Mutating a minibinder against UPF0125 protein Ark11_1418

The target is UPF0125 protein Ark11_1418 from Ichthyocystis.

Target sequence: MSTENFNVKVVYALREEAVIISLSVPVGSRIEDAIKMSGMLDRFPKIDLNQQKVGIYGRLHDLSAAVSDGDRVEIYRPILVDPKEIRRLRANKLLLSSGSKST

Starting binder sequence: SRYFLINKKAKKKLIKRLKSKGLISEKDAERALKQKLKNPPLNLQIVPNEDGKPIFIQIFKMGDEFLLETPGVSEEVIKIIKEVINQ

Here is the predicted structure of the unmutated complex.
């Protein structure tokens, strides 16, 4: 009996939370299809696949790339850390705490 | 969220230690050690507890350094990060 579906995950890791959705997609499905079928865009309407990078296990892919069984599709967000805080981290190699002054 | 800035050597040590303690999957470890890239954050899923909320370390490449974003990670993971920074 032939396999008709792949089991995949779609991940969107935000700064303060992460969402993983497991789903079954037809063989031949693309990254864009998996993301849409997961409902992630409904949960996070601000995701714009034309602006945000996507990939599988940290490797960039086009939205048209096919998924394979066991893939973890990831929607990436841009880095939003203040450049001044990055310079401070480099100078002092200290922890950067969200919502507090640097230490 | 806590942030850490680490070099390439510390990143390697971190990944290997997290793997050896079973805190990240083999697949995440393999990709993290092979990633030579630039721009997507590398997402390392920490083995979740029964609460069902996934926890990720996100690693952003910033030139020759890596910025770690560690929201909600355990004190065990924080200790490991601090140890590799001191190496």
């Amino acid at each position: 009996m032939s396999t008709e579906n792949f089991n995949v995950k779609v991940v969107y890791a935000l700064r303060e939370e992460a969402v993983i959705i497991s789903l079954s997609v037809p063989v031949g499905s693309r990254i864009e299809d998996a993301i849409k079928m997961s409902g992630m865009l409904d949960r996070f309407p601000k995701i714009d696949l034309n602006q945000q990078k996507v990939g599988i296990y940290g490797r960039l892919h086009d939205l048209s790339a096919a998924v394979s069984d066991g893939d973890r599709v990831e929607i990436y967000r841009p880095i939003l850390v203040d450049p001044k805080e990055i310079r401070r981290l480099r100078a002092n190699k200290l922890l950067l705490s969200s919502g507090s002054k640097s230490t | 969220s806590r942030y850490f800035l680490i070099n390439k050597k510390a990143k390697k040590k971190l990944i290997k230690r997290l793997k050896s303690k079973g805190l990240i999957s083999e697949k995440d470890a393999e990709r993290a050690l092979k990633q030579k890239l630039k721009n997507p954050p590398l997402n390392l899923q920490i083995v979740p507890n029964e609460d069902g909320k996934p926890i990720f370390i996100q690693i952003f490449k910033m030139g020759d350094e890596f910025l770690l974003e560690t929201p909600g990670v355990s004190e065990e993971v924080i200790k490991i990060i601090k140890e590799v920074i001191n190496q």

All structures and binding outcomes here are predicted, not measured.

Step 1. What does F4→M/Q58→W do to the starting binder?

Prediction: The pair is computed to be unfavorable. Binder Q58, on strand 3, packs against target A13 and hydrogen-bonds to R77, while binder F4 makes no lasting contact. The variant cannot be placed reliably, perhaps because tryptophan crowds the site glutamine fills. The starting design remains the current lead.

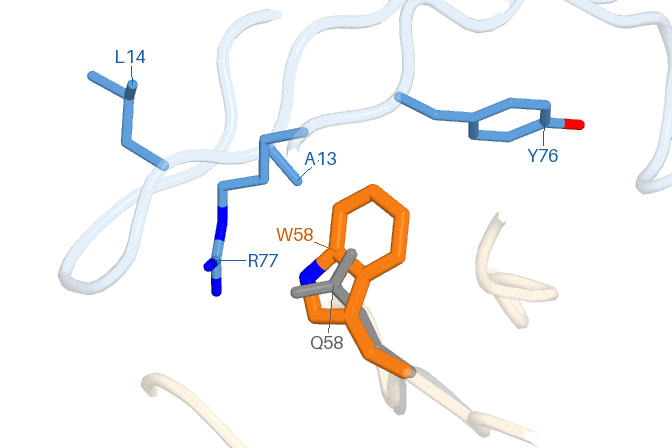
Q58→W, with the old side chain gray, the new one orange, and target A13, L14, Y76 and R77 blue. The close-ups each come from a single predicted structure, whose polar contacts are dashed; the discussion ignores those that don't recur across predictions.

Step 2. How does R31→H/P41→I fare?

Prediction: It is predicted to be harmless but no improvement, and is not kept. On helix 2, binder H31 retains arginine's contact with target Y57. Loop residue I41 reaches target K53 and L60 as well as Y76, but hydrogen bonds lost from binder S1 and Y3 may offset this.

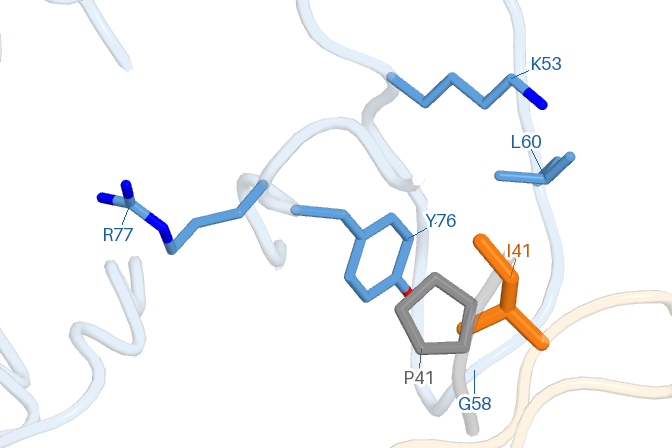
P41→I beside target K53, L60 and Y76.

Step 3. What follows from L42→E/M62→A?

Prediction: This is a poorer predicted binder, with no dependable placement. Binder L42 only grazes target Y57, whereas binder M62 rests against target I86. Alanine plausibly gives up that hydrophobic contact, though the new glutamate could also contribute.

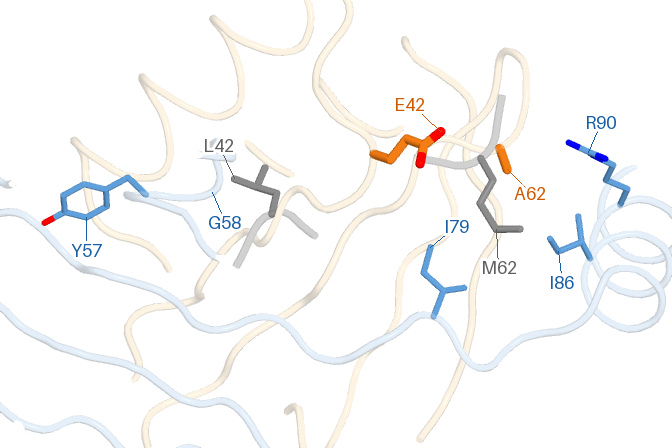
L42→E/M62→A with target Y57, I86 and R90.

Step 4. What about F56→E/F60→L, both on strand 3?

Prediction: The pair is predicted to be very harmful, leaving the binding arrangement uncertain. Binder F56 covers target V11, A18 and I20, and binder F60 meets target I79. Putting a charge on the patch beneath F56 is the likelier problem.

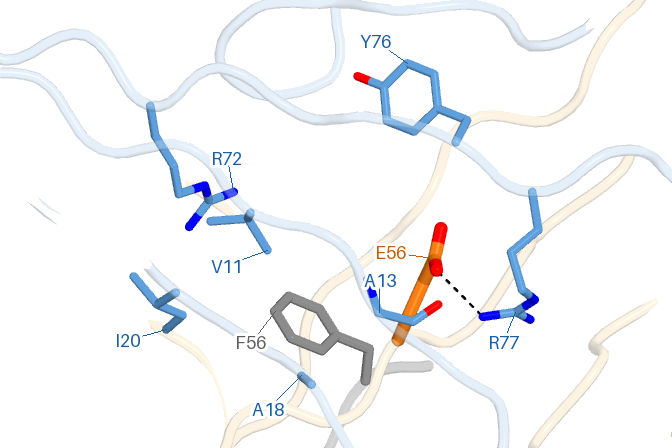
F56→E with target V11, A18 and I20.

Step 5. How does strand 2 take L42→F/Q45→K?

Prediction: The result is computed to be strongly unfavorable. Binder L42 just brushes target Y57, as binder Q45 does target I20 and R72. Such faint contacts do not explain the drop, and the variant has no trustworthy structure of the complex.

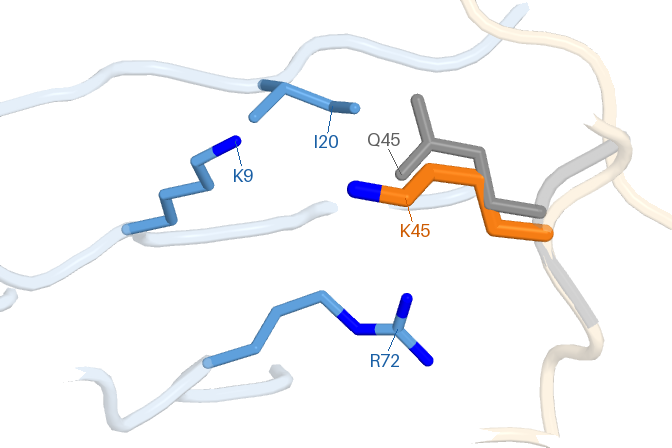
Q45→K overlaid on the earlier design's position, near target K9, I20 and R72.

Step 6. What is the effect of F60→E/E69→D?

Prediction: It is computed to be neutral, and the current lead stays. Binder E60 still lies against target I79, and the shorter D69, on strand 4, preserves salt bridges to target R15 and R77. Retaining the negative charge may matter more than length here.

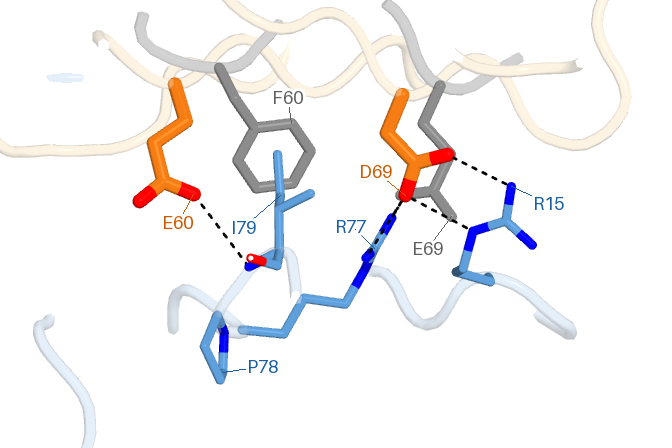
F60→E/E69→D with target R15, R77 and I79.

Step 7. And F4→Y/F60→W?

Prediction: Predicted binding is about unchanged, so neither mutation is kept. Binder position 4 still has no steady partner, and W60 takes over the contact with target I79. Extra aromatic bulk seems to add little.

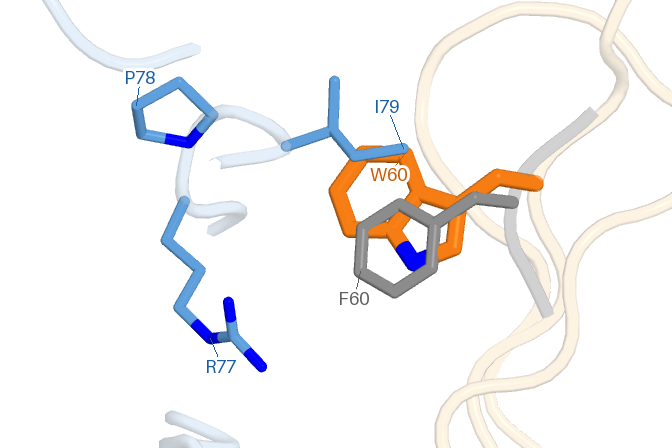
F60→W beside target R77, P78 and I79.

Step 8. What comes of Y3→F/P40→W?

Prediction: The pair is predicted to be helpful and gives a new current lead. On strand 1, binder F3 loses tyrosine's hydrogen bond to target R15 but packs against R15 and L89. Binder W40 keeps the loop's contacts with target L60 and Y76 and hydrogen-bonds to the G58 backbone, using a donor that proline lacks. Either mutation could supply the gain.

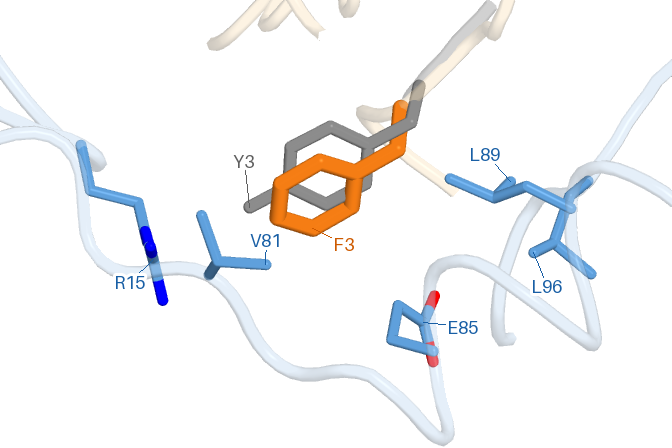
Y3→F with target R15, V81 and L89.

Step 9. How does D28→I/Q58→M compare?

Prediction: It is a poorer predicted binder. On helix 2, position 28 trades a salt bridge with target R72 for packing on Y57. Binder M58 touches target A13 and R77, while binder Q35 and W40 lose their hydrogen bonds to target G58. The added packing apparently does not repay the polar losses.

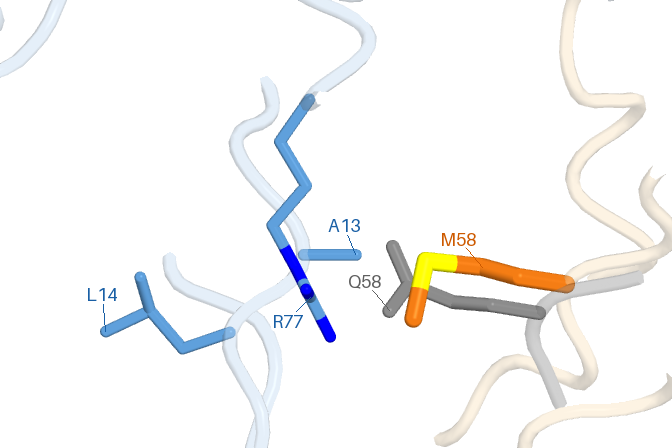
Q58→M near target A13, L14 and R77.

Step 10. What happens with N7→S/N39→K/F60→L/P71→I?

Prediction: The set is computed to be favorable, and all four mutations carry forward. On strand 4, position 71 moves from target R15 and E16 to A13, E17 and A18, where the alanines may suit isoleucine. Binder L60 keeps target I79 but loses R77, and binder S7 and K39 make little or no contact. Binder L37 and W40 also find new partners, so credit cannot be assigned to one mutation.

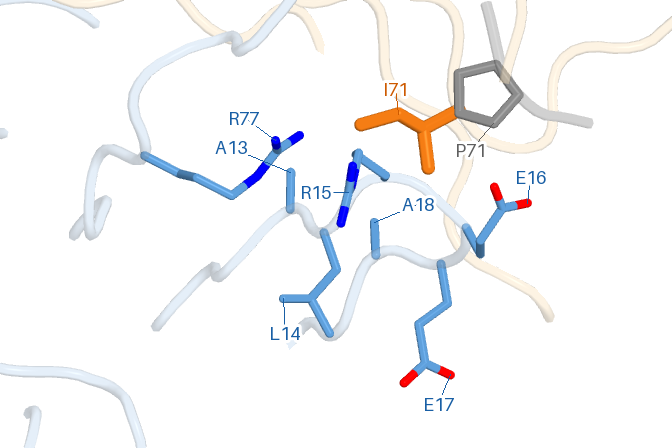
P71→I with target A13, R15, E16, E17 and A18.

Step 11. Where does F3→I/K27→S/R31→K/I71→T take the design?

Prediction: It becomes a far poorer predicted binder, with no reliable placement. In the current lead, F3 contacts target I79, V81 and L89, binder K27 and R31 lean on target Y57, and binder I71 meets target A13, E17 and A18. Smaller side chains may thin all three patches at once.

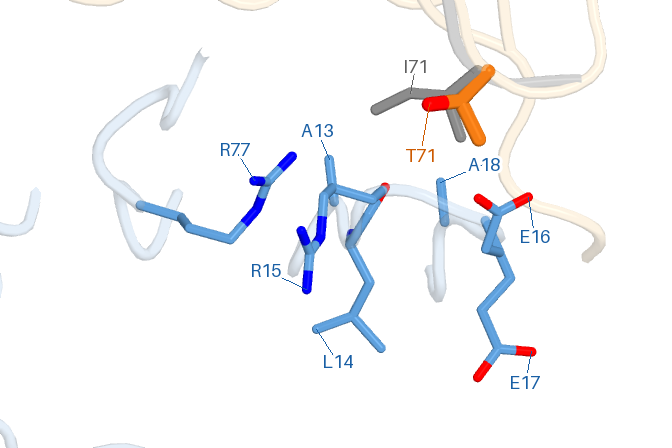
I71→T overlaid on the earlier design's position, near target A13, E17 and A18.

Step 12. What does F3→Y/P48→K bring?

Prediction: This is a better predicted binder and becomes the current lead. The restored Y3 packs against target V81 and L89, while binder loop residue K48 has no steady contact. Hydrogen bonds appear from binder K34, N43 and Q58 to target R59, E74 and R77, respectively. The benefit may be indirect, since the mutated residues' own contacts do not explain it.

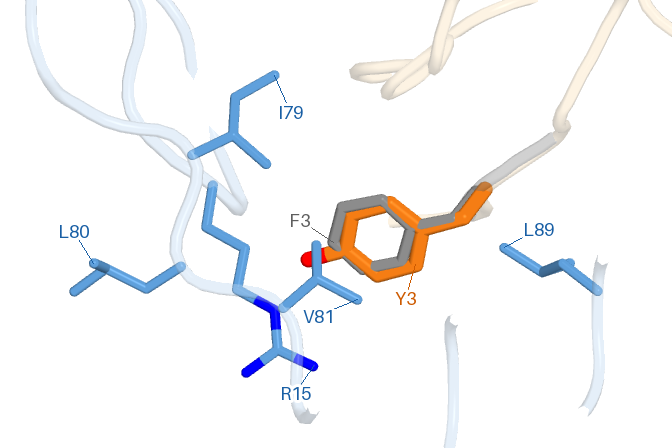
F3→Y with target I79, V81 and L89.

Step 13. How does S7→N/K39→N/W40→P/V47→K turn out?

Prediction: It is predicted to be very harmful. Binder W40 spans target Q52, K53, Y76, R77 and P78, whereas proline meets G58, L60 and Y76. Binder K34, K36 and L37 also lose contacts. The other mutated positions hardly reach the target, which points to loss of the broad tryptophan ring as the probable cause.

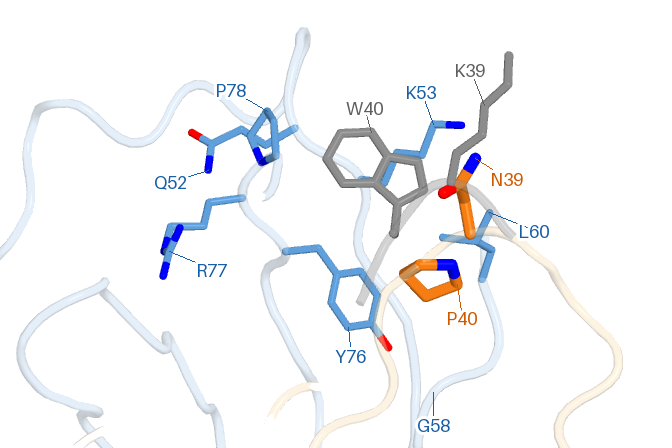
W40→P/K39→N with target Q52, K53, L60 and Y76.

Step 14. What results from K27→I/L37→Y?

Prediction: The pair is computed to be strongly unfavorable. Binder I27 maintains contact with target Y57, but binder Y37 abandons leucine's place against target G58, L60 and Y76. Neighboring loop contacts with target R59 and Q52 vanish too, suggesting that tyrosine fits this spot poorly.

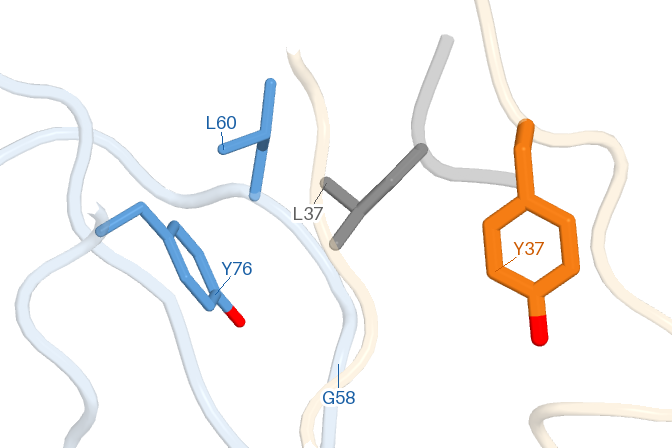
L37→Y with target G58, L60 and Y76.

Step 15. How does the current lead respond to M62→A/N86→M?

Prediction: The variant is a far poorer predicted binder. Binder A62 only skims target I86 and R90, and binder M86, on helix 3, loses a faint contact with target L96. The binder shifts position. As in step 3, removing methionine's reach to target I86 is a plausible cause, though it is never tested alone.

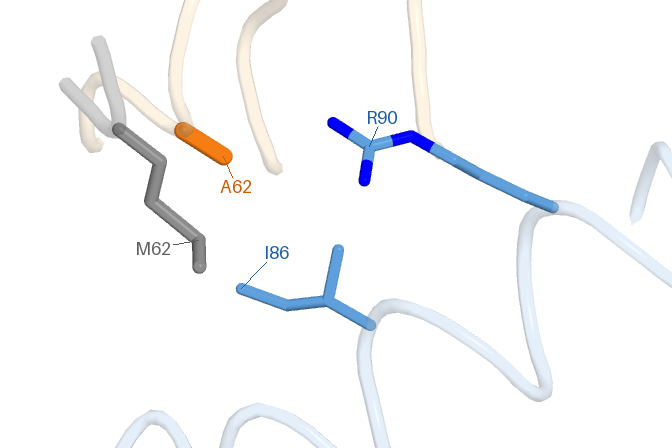
M62→A near target I86 and R90.

Step 16. What does K27→R/N43→A/P54→H/E69→N do?

Prediction: The combination is predicted to be very harmful. Binder R27 still meets target Y57, but the binder shifts, and A43 loses strand 2's hydrogen bonds to target R72 and E74. Binder H54 leaves target A18 and I20, and the uncharged binder N69 gives up the salt bridge to target R77. Any of these losses could contribute.

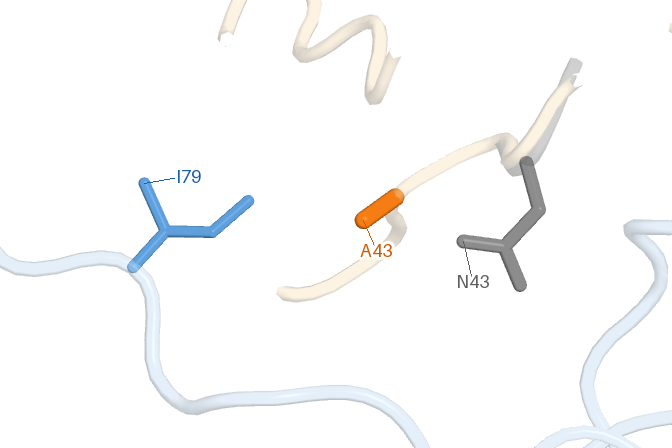
N43→A near target I79, with the old binder overlaid on the new position.

The best design comes from step 12 and is a far better predicted binder than the start. It carries N7→S/N39→K/P40→W/P48→K/F60→L/P71→I.

Final sequence: SRYFLISKKAKKKLIKRLKSKGLISEKDAERALKQKLKKWPLNLQIVKNEDGKPIFIQILKMGDEFLLETIGVSEEVIKIIKEVINQ

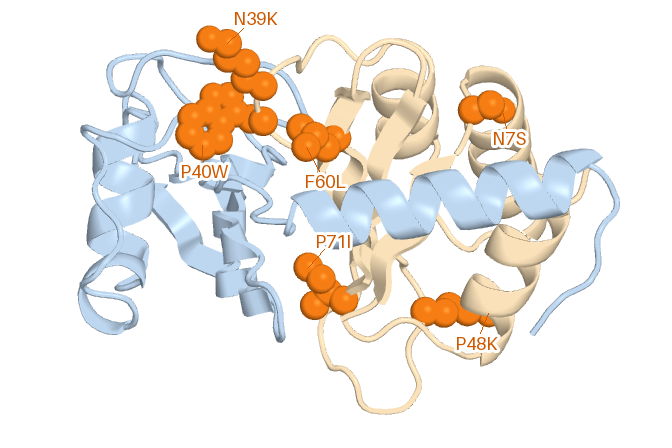
The final complex, with the target pale blue, the binder pale orange and side chains that differ from the start as orange spheres.

The predictions favor a binder that covers several hydrophobic patches, although each preference is inferred from grouped mutations. In the binder's loop, they favor a broad aromatic at 40 against target Y76, R77 and P78, and leucine at 37 against target L60. On its strands, they favor an aromatic at 3 for target V81 and L89, phenylalanine at 56 for target V11, A18 and I20, a long nonpolar side chain at 62 for target I86, and isoleucine at 71 near target E17. Binder position 60 accepts varied side chains.

Polar partners complete the modelled interface: acidic residues at binder 28 and 69 for target R72 and R77, and hydrogen bonds from binder N43 and Q58 to target E74 and R77. The predictions argue against a charge at binder 56, tyrosine at 37, tryptophan at 58, shrinking 40 or 62, and giving up those salt bridges.